Substitutions in a minibinder against an Asp23/Gls24 family protein

A phenylalanine near the end of the target chain stood out in the binding site, its ring surrounded by side chains from two of the binder's helices. The target was an Asp23/Gls24 family envelope stress response protein from Actinomycetes, and the binder was a 93-residue minibinder. Nothing here was measured: every structure and every effect on binding came from computational prediction.

The target sequence was: MNSSGEVIAAILAALDTIDGLRPANTLGTEPPAWWPWDARGFAVDLTPTRVEVRVTAAQLPLTPLLDKAGEAVRAALAGTPWSDARVRLVVTELDAAAFDGEGRVT

The starting binder sequence was: SDIIPEVDYERILNQWARQGTATGLVLLAIFFTAEVEQPNAMSKKQLRLLKKAIRKLKKAAKKKRKKTKSKKDKRALKKLEKKSQELLDILNN

Here is the predicted structure of the unmutated complex.
Amino acid sequence: MNSSGEVIAAILAALDTIDGLRPANTLGTEPPAWWPWDARGFAVDLTPTRVEVRVTAAQLPLTPLLDKAGEAVRAALAGTPWSDARVRLVVTELDAAAFDGEGRVT
Amino acid sequence: SDIIPEVDYERILNQWARQGTATGLVLLAIFFTAEVEQPNAMSKKQLRLLKKAIRKLKKAAKKKRKKTKSKKDKRALKKLEKKSQELLDILNN
Repeated sequence: MNSSGEVIAAILAALDTIDGLRPANTLGTEPPAWWPWDARGFAVDLTPTRVEVRVTAAQLPLTPLLDKAGEAVRAALAGTPWSDARVRLVVTELDAAAFDGEGRVT
Repeated sequence: SDIIPEVDYERILNQWARQGTATGLVLLAIFFTAEVEQPNAMSKKQLRLLKKAIRKLKKAAKKKRKKTKSKKDKRALKKLEKKSQELLDILNN
């Protein structure tokens, strides 16, 4: 059985495999210096039946990024207490890098 | 588990519109164009929220155009309003 902290770490590791996505900065501020956990974990909300993952996109178009991230998050949740949870994967912000020529559509 | 991918169009709109520059509005138009041009079906809720955000972009461009003194910027903002309407016309078909 995985703890919520272990599951959050797995989700963050899954997101690290996706070029063009990163965990959103939900706090808007730095955590206190005594905070012992990865601050990126604030982009992940866990309840017994739901997982919400908030991300910033640095590439366009979004659909293939979200498809890849969804698959990675599903794999991270497999075999955990959240394997049957409803997952919401939300792009909340765009990095300026998303508008580099590589992400443009003509 | 069921994965529901979403885009928070209103938050992204606010992110770039509140920079107070014509450039931020142009970047939003680029983004919304990419979203409209995706071949994938959107949920009805996501489509409604995208349309709402594009309408807000059009309104923001008009407001900025009335406040700017530069004729170059006024012309660019007018084109942006027109592009926003073209995107809405596509989504409404």

That phenylalanine was the target's F99, and the binder's W16, L27, I30 and F31 rested against it. The binder's first strand paired with the target's V87, L89 and V91 through backbone hydrogen bonds, while its first helix lay across the target's loop from T92 to L94. Each variant below carried substitutions in the binder and was compared with the incumbent, the best design up to that point.

I12->A + I30->S probably impaired binding severely, according to the prediction. I12, in the binder's first helix, had leaned on the target's E93 and L94, and I30, in its second, on the target's F99. With both shortened, the binder could not be placed reliably. Lost hydrophobic surface was a plausible cause, although this variant could not apportion the blame.

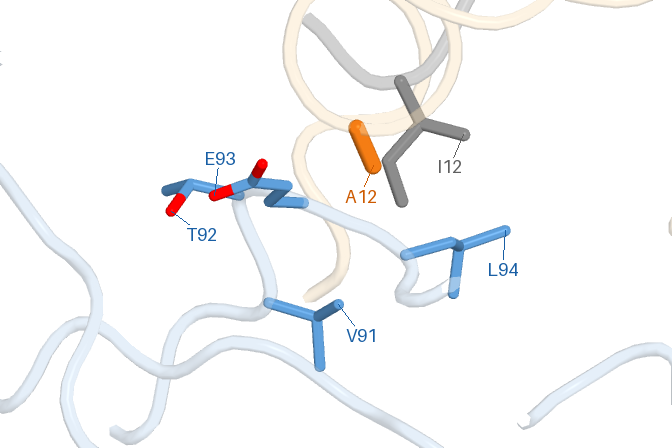
The I12->A substitution is shown beside target residues V91, T92, E93 and L94, with the old side chain gray, the new one orange and the target's residues blue. These views use one predicted model apiece and draw its polar contacts as dashes; the text counts only contacts that most of the models share.

Consider N40->H, which left predicted binding about the same. The asparagine, in a binder loop, had no lasting contact with the target, whereas histidine touched the target's T63 and hydrogen-bonded to it. Meanwhile the binder's I4 lost contact with the target's R86. An added hydrogen bond did not guarantee a gain, and the incumbent stayed.

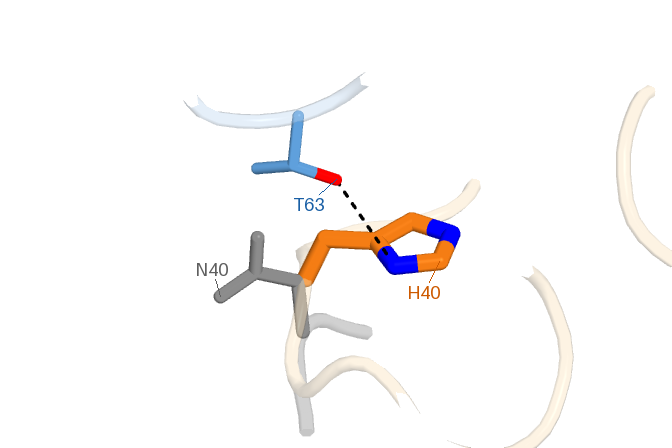
The N40->H substitution is shown with the target's T63.

E6->M seemed to leave computed affinity intact. The glutamate, on the binder's strand, had formed a salt bridge with the target's R88. Methionine lay against that arginine instead and kept the backbone bonds to the target's L89 and V91. Nonpolar contact may have offset the lost charge pair, but the substitution was not adopted.

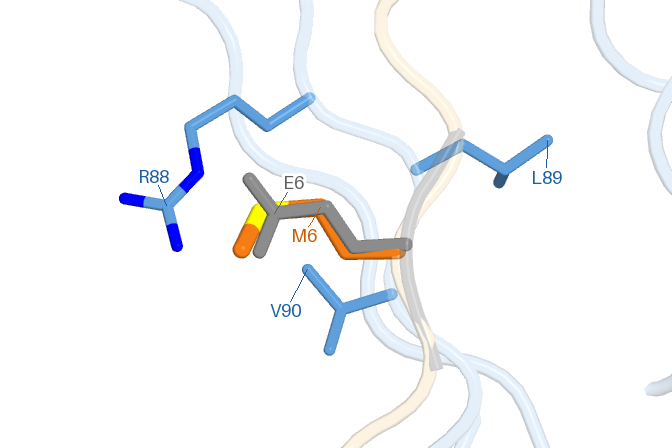
The E6->M substitution is shown with the target's R88, L89 and V90.

When I12->L was introduced, the prediction was much looser binding. The isoleucine had fitted against the target's E93 and L94; with leucine, no dependable arrangement of the complex emerged. These side chains have the same size but branch at different carbons, which suggested that shape mattered here as well as hydrophobicity.

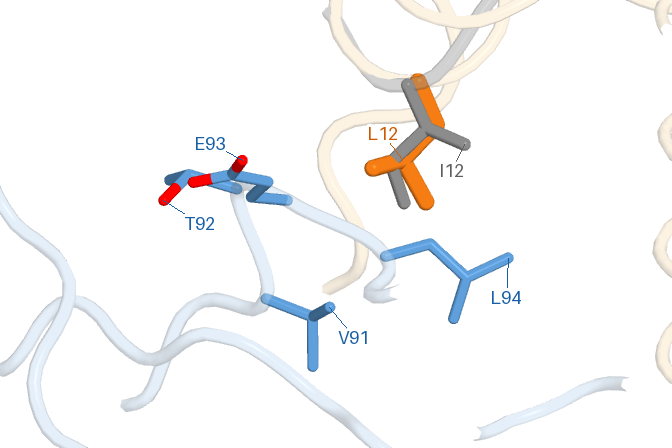
The I12->L substitution is shown with target residues V91 through L94.

S1->E + L27->V yielded a binder expected to grip the target less firmly than the incumbent. At the binder's tip, glutamate kept a backbone hydrogen bond to the target's R74 but lost serine's contacts with the target's S83 and D84. In the second helix, valine still reached the target's F99. The loosened tip or valine's poorer fit to a helix could each have contributed.

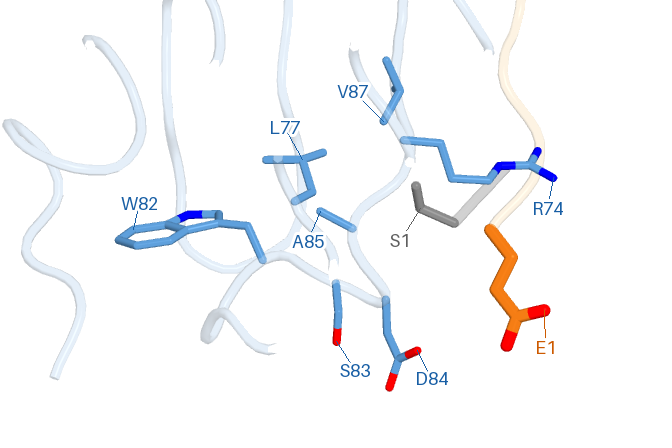
The S1->E substitution is shown with target residues including R74, S83 and D84.

E35->F probably weakened binding a great deal, judging by the model. Both side chains, on the second helix, only grazed the target's L62. Elsewhere, the binder's R11 lost its salt bridge to the target's E93, while the binder's W16 gained a hydrogen bond to the target's L94 backbone. The local contacts did not explain so large a loss.

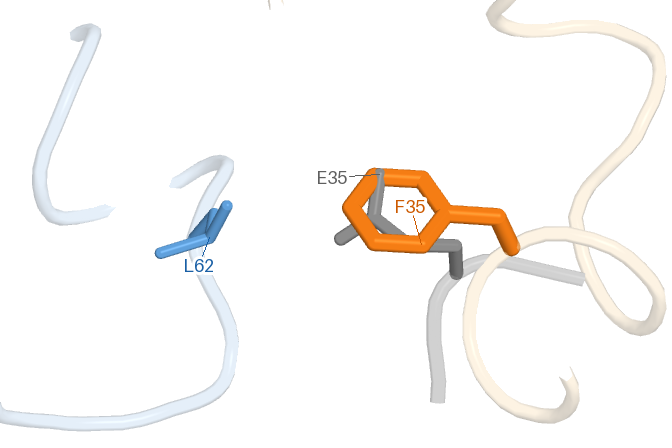
The E35->F substitution is shown with the target's L62.

Take I30->A, which did not appreciably change modelled binding. Alanine still touched the target's F99, and the binder's W16 gained a hydrogen bond to the target's L94 backbone. The incumbent stayed, but bulk appeared dispensable here. That cast suspicion on I12->A in the first variant, though serine at position 30 was not tested alone.

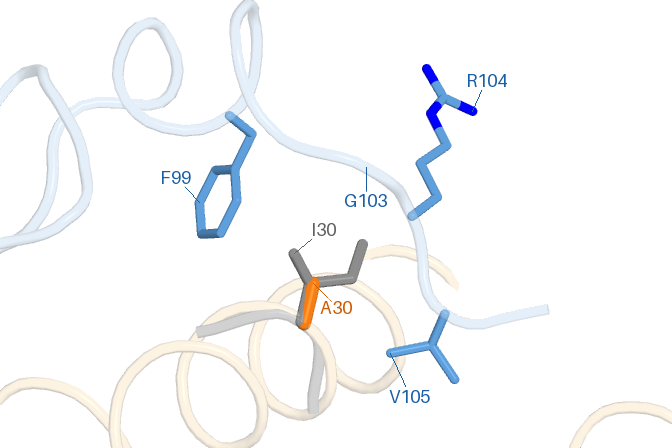
The I30->A substitution is shown with the target's F99, G103, R104 and V105.

I12->L + Q38->Y seemed to diminish predicted affinity. Leucine this time held isoleucine's contacts with the target's E93 and L94, although the binder's R11 lost its salt bridge to that glutamate and its Q15 no longer rested there. In the binder's loop, tyrosine extended glutamine's contact with the target's P61 to T63 and P64. Since I12->L alone had fared far worse, the broad ring may have compensated in part.

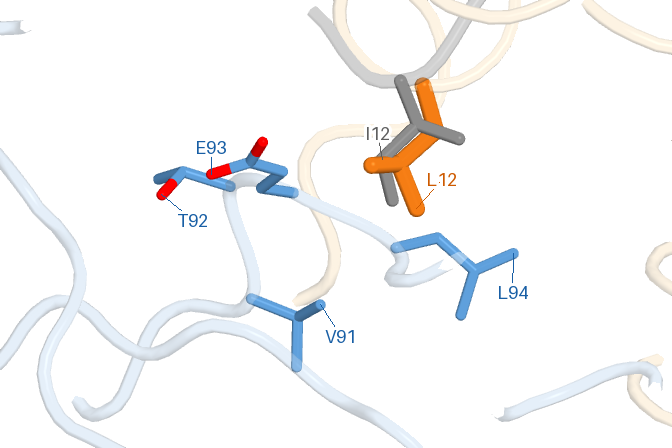
The I12->L substitution of this pair is shown with the target's V91, T92, E93 and L94.

With D2->N + A34->H introduced, the model indicated tighter binding, and this variant became the incumbent. Asparagine kept aspartate's backbone bond to the target's V87. On the second helix, where alanine had made no stable contact, histidine reached the target's L60 and E102 and hydrogen-bonded to the latter. The binder's W16 also settled against the target's L94, while the binder's S1 lost its bond to the target's R74. Histidine's reach was an appealing explanation, but neither substitution was made alone.

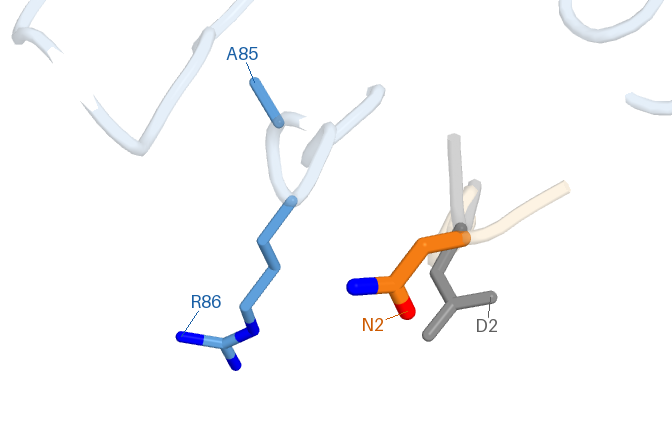
The D2->N substitution is shown with the target's A85 and R86.

D8->G + W16->F gave a binder predicted to hold on less firmly than the new incumbent. Glycine, just after the binder's strand, kept the backbone bond to the target's V91 but lost aspartate's contact with the neighbouring T92. Phenylalanine, in the first helix, met the target's L94 and F99 but fell short of A96, which tryptophan had reached. The binder's R11 also lost its salt bridge. A floppier loop, a smaller ring or both may have been responsible.

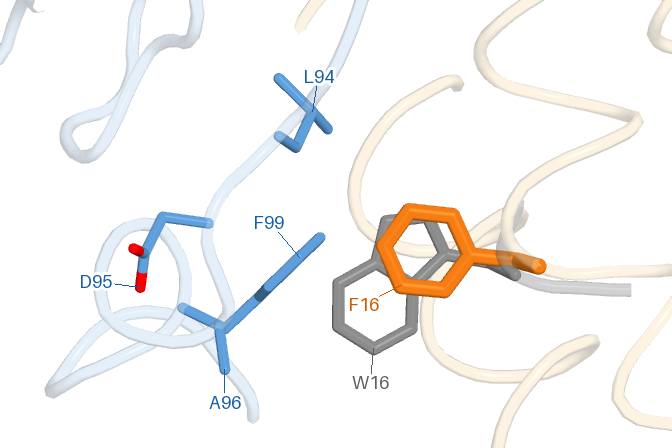
The W16->F substitution is shown with the target's L94, D95, A96 and F99.

L27->R probably improved binding, by the calculation, and was carried forward. Arginine lay against the target's F99 as leucine had, and the binder's I3 lost a contact with the target's R74. Arginine's long stem and positive head can both suit an aromatic ring, but the contacts alone did not establish why it was favored.

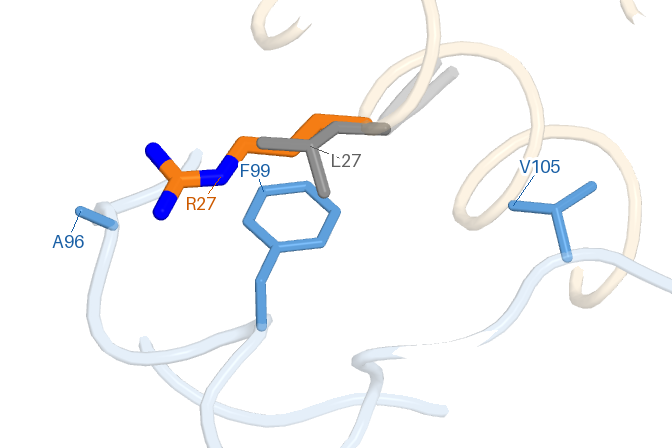
The L27->R substitution is shown with the target's A96, F99 and V105.

Now consider P5->M + F31->I, which badly hurt predicted binding. On the strand, methionine extended proline's contact with the target's L66 to G70 and L89. On the second helix, isoleucine retained the target's L60, L94 and F99 but lost L62. The binder's D8 and I12 also drew away from the target's T92. Removing a ring that spanned this hydrophobic patch may have been costly, though the proline change could not be excluded.

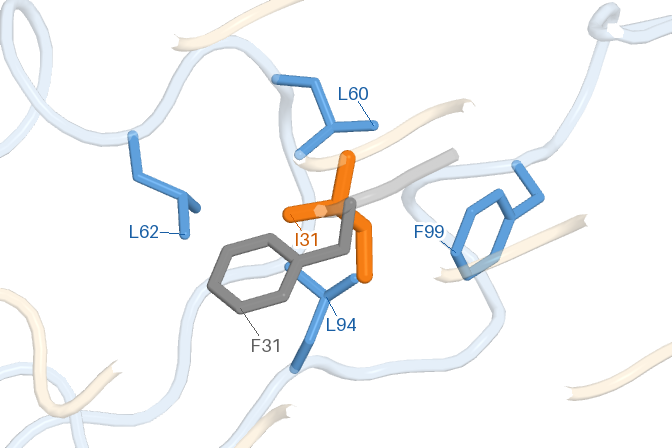
The F31->I substitution is shown with the target's L60, L62, L94 and F99.

E35->V appeared to reduce computed affinity sharply. Glutamate's faint contact with the target's L62 disappeared, and the binder's I30 and H34 both lost hold of the target's E102. A large and a small hydrophobic replacement had now both fared poorly, so this glutamate may have supported the interface indirectly, perhaps through its charge or by steadying its helix.

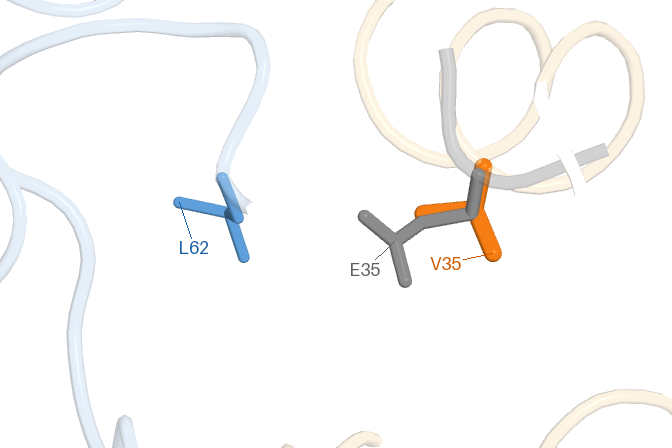
The E35->V substitution is shown with the target's L62.

Once E6->K was introduced, the modelled binding was looser. Lysine preserved the strand pairing and the contact with the target's V90, but the salt bridge to the target's R88 was gone. Neutral methionine had been tolerated here, so the likely trouble was a positive charge near that arginine, with no packing against it in return.

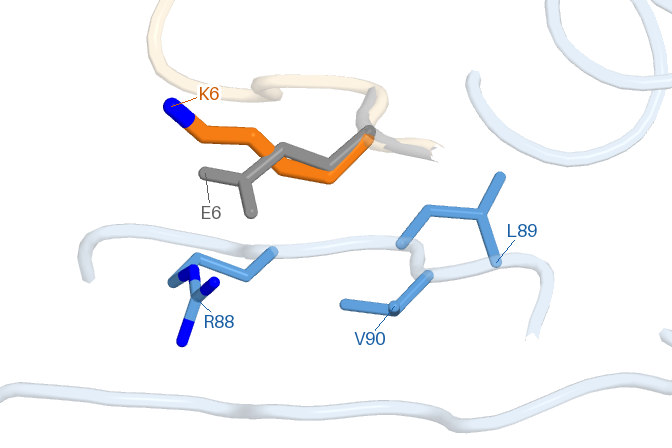
The E6->K substitution is shown with the target's R88, L89 and V90.

I3->F yielded a binder expected to grip about as firmly as the incumbent, and it was not kept. On the binder's strand, isoleucine had covered the target's G70 and V87, and phenylalanine also reached its L66 and L89. This surface apparently had room for a ring without rewarding one.

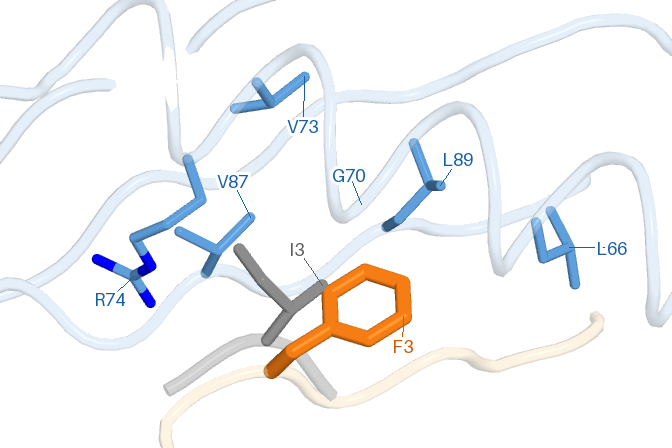
The I3->F substitution is shown with target residues including L66, G70, V87 and L89.

H34->E + Q38->N probably impaired binding, as modelled. Glutamate gave up histidine's contacts with the target's L60 and E102 and merely brushed its P61. In the loop, asparagine touched that proline and made a backbone hydrogen bond to the target's T63, replacing glutamine's side-chain bond. Repulsion from the target's E102 was a reasonable guess, but the two substitutions were not separated.

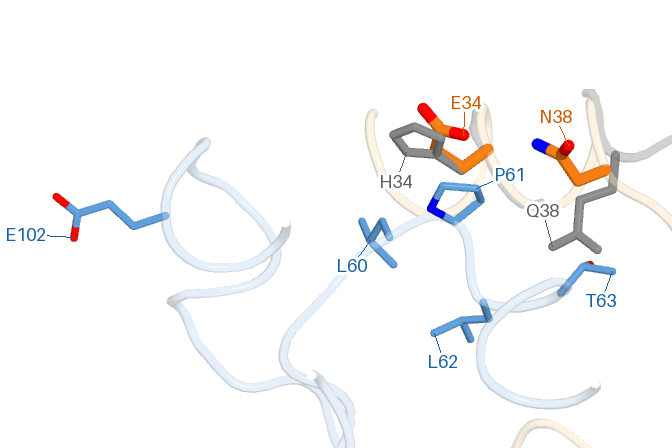
The H34->E + Q38->N substitutions are shown with the target's L60, P61, L62, T63 and E102.

Turn to L80->V, which helped predicted binding and entered the incumbent. The leucine, in the binder's fourth helix, had no persistent contact with the target, and valine only skimmed the target's V105. So faint a contact did not explain the gain, which might have arisen from the binder's own packing.

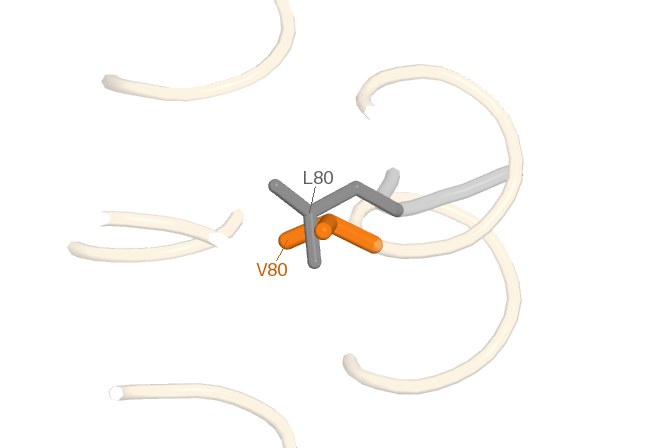
The L80->V substitution is shown with no target residue near enough to be drawn.

H34->I seemed to preserve predicted affinity, and histidine stayed. Isoleucine kept the contact with the target's L60 and exchanged the target's E102 for its P61. The hydrogen bond to that glutamate therefore looked replaceable, perhaps by hydrophobic contact with the leucine and proline.

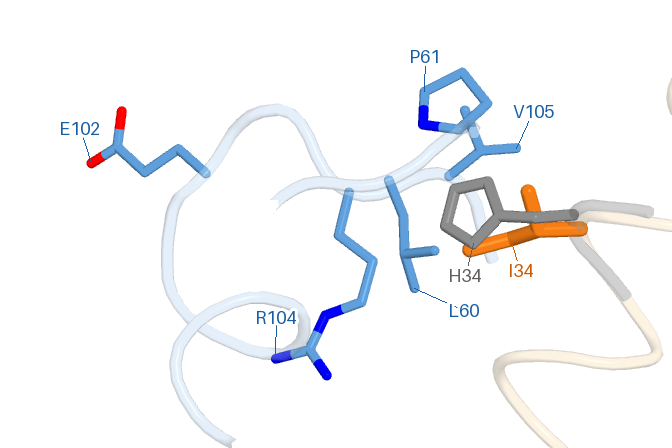
The H34->I substitution is shown with target residues including L60, P61 and E102.

The best design overall carried D2->N + L27->R + A34->H + L80->V. It ranked far above the start in the predictions, and its interface was modelled with confidence.

Its sequence was: SNIIPEVDYERILNQWARQGTATGLVRLAIFFTHEVEQPNAMSKKQLRLLKKAIRKLKKAAKKKRKKTKSKKDKRALKKVEKKSQELLDILNN

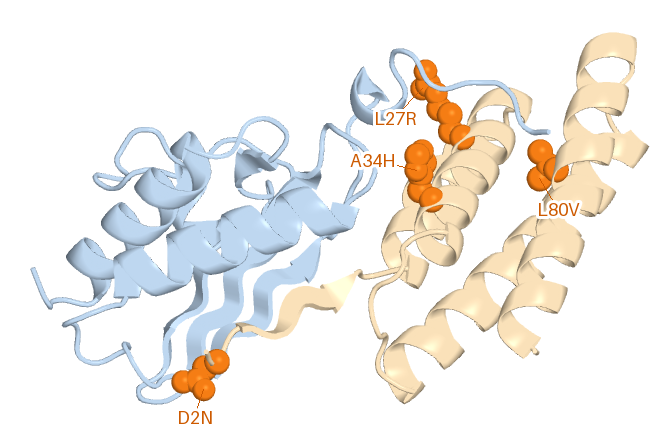
The whole final complex is shown with the target pale blue, the binder pale orange and the side chains that differ from the start as orange spheres.

The predictions favored a binder whose positions 2 to 8 paired backbone to backbone with the target's strand from V87 to V91. There, position 3 accepted isoleucine or phenylalanine, and position 6 accepted glutamate or methionine opposite the target's R88. Against the target's hydrophobic patch of L60, L62, L94 and F99, they favored the binder's beta-branched I12 and, on the evidence of paired substitutions only, its large aromatics W16 and F31. The binder's R11 and Q15 supplied polar contacts around the target's E93.

Beside the target's F99, the predictions preferred arginine to leucine at binder position 27 and tolerated alanine at 30. Position 34 did about equally well with histidine or isoleucine, both of which reached the target's L60. Glutamate at 35 and valine at 80 were favored despite scant contact. The choices to avoid were leucine, and probably alanine, at binder position 12, a positive charge at 6, a hydrophobic residue at 35 and, less certainly, an acidic residue at 34.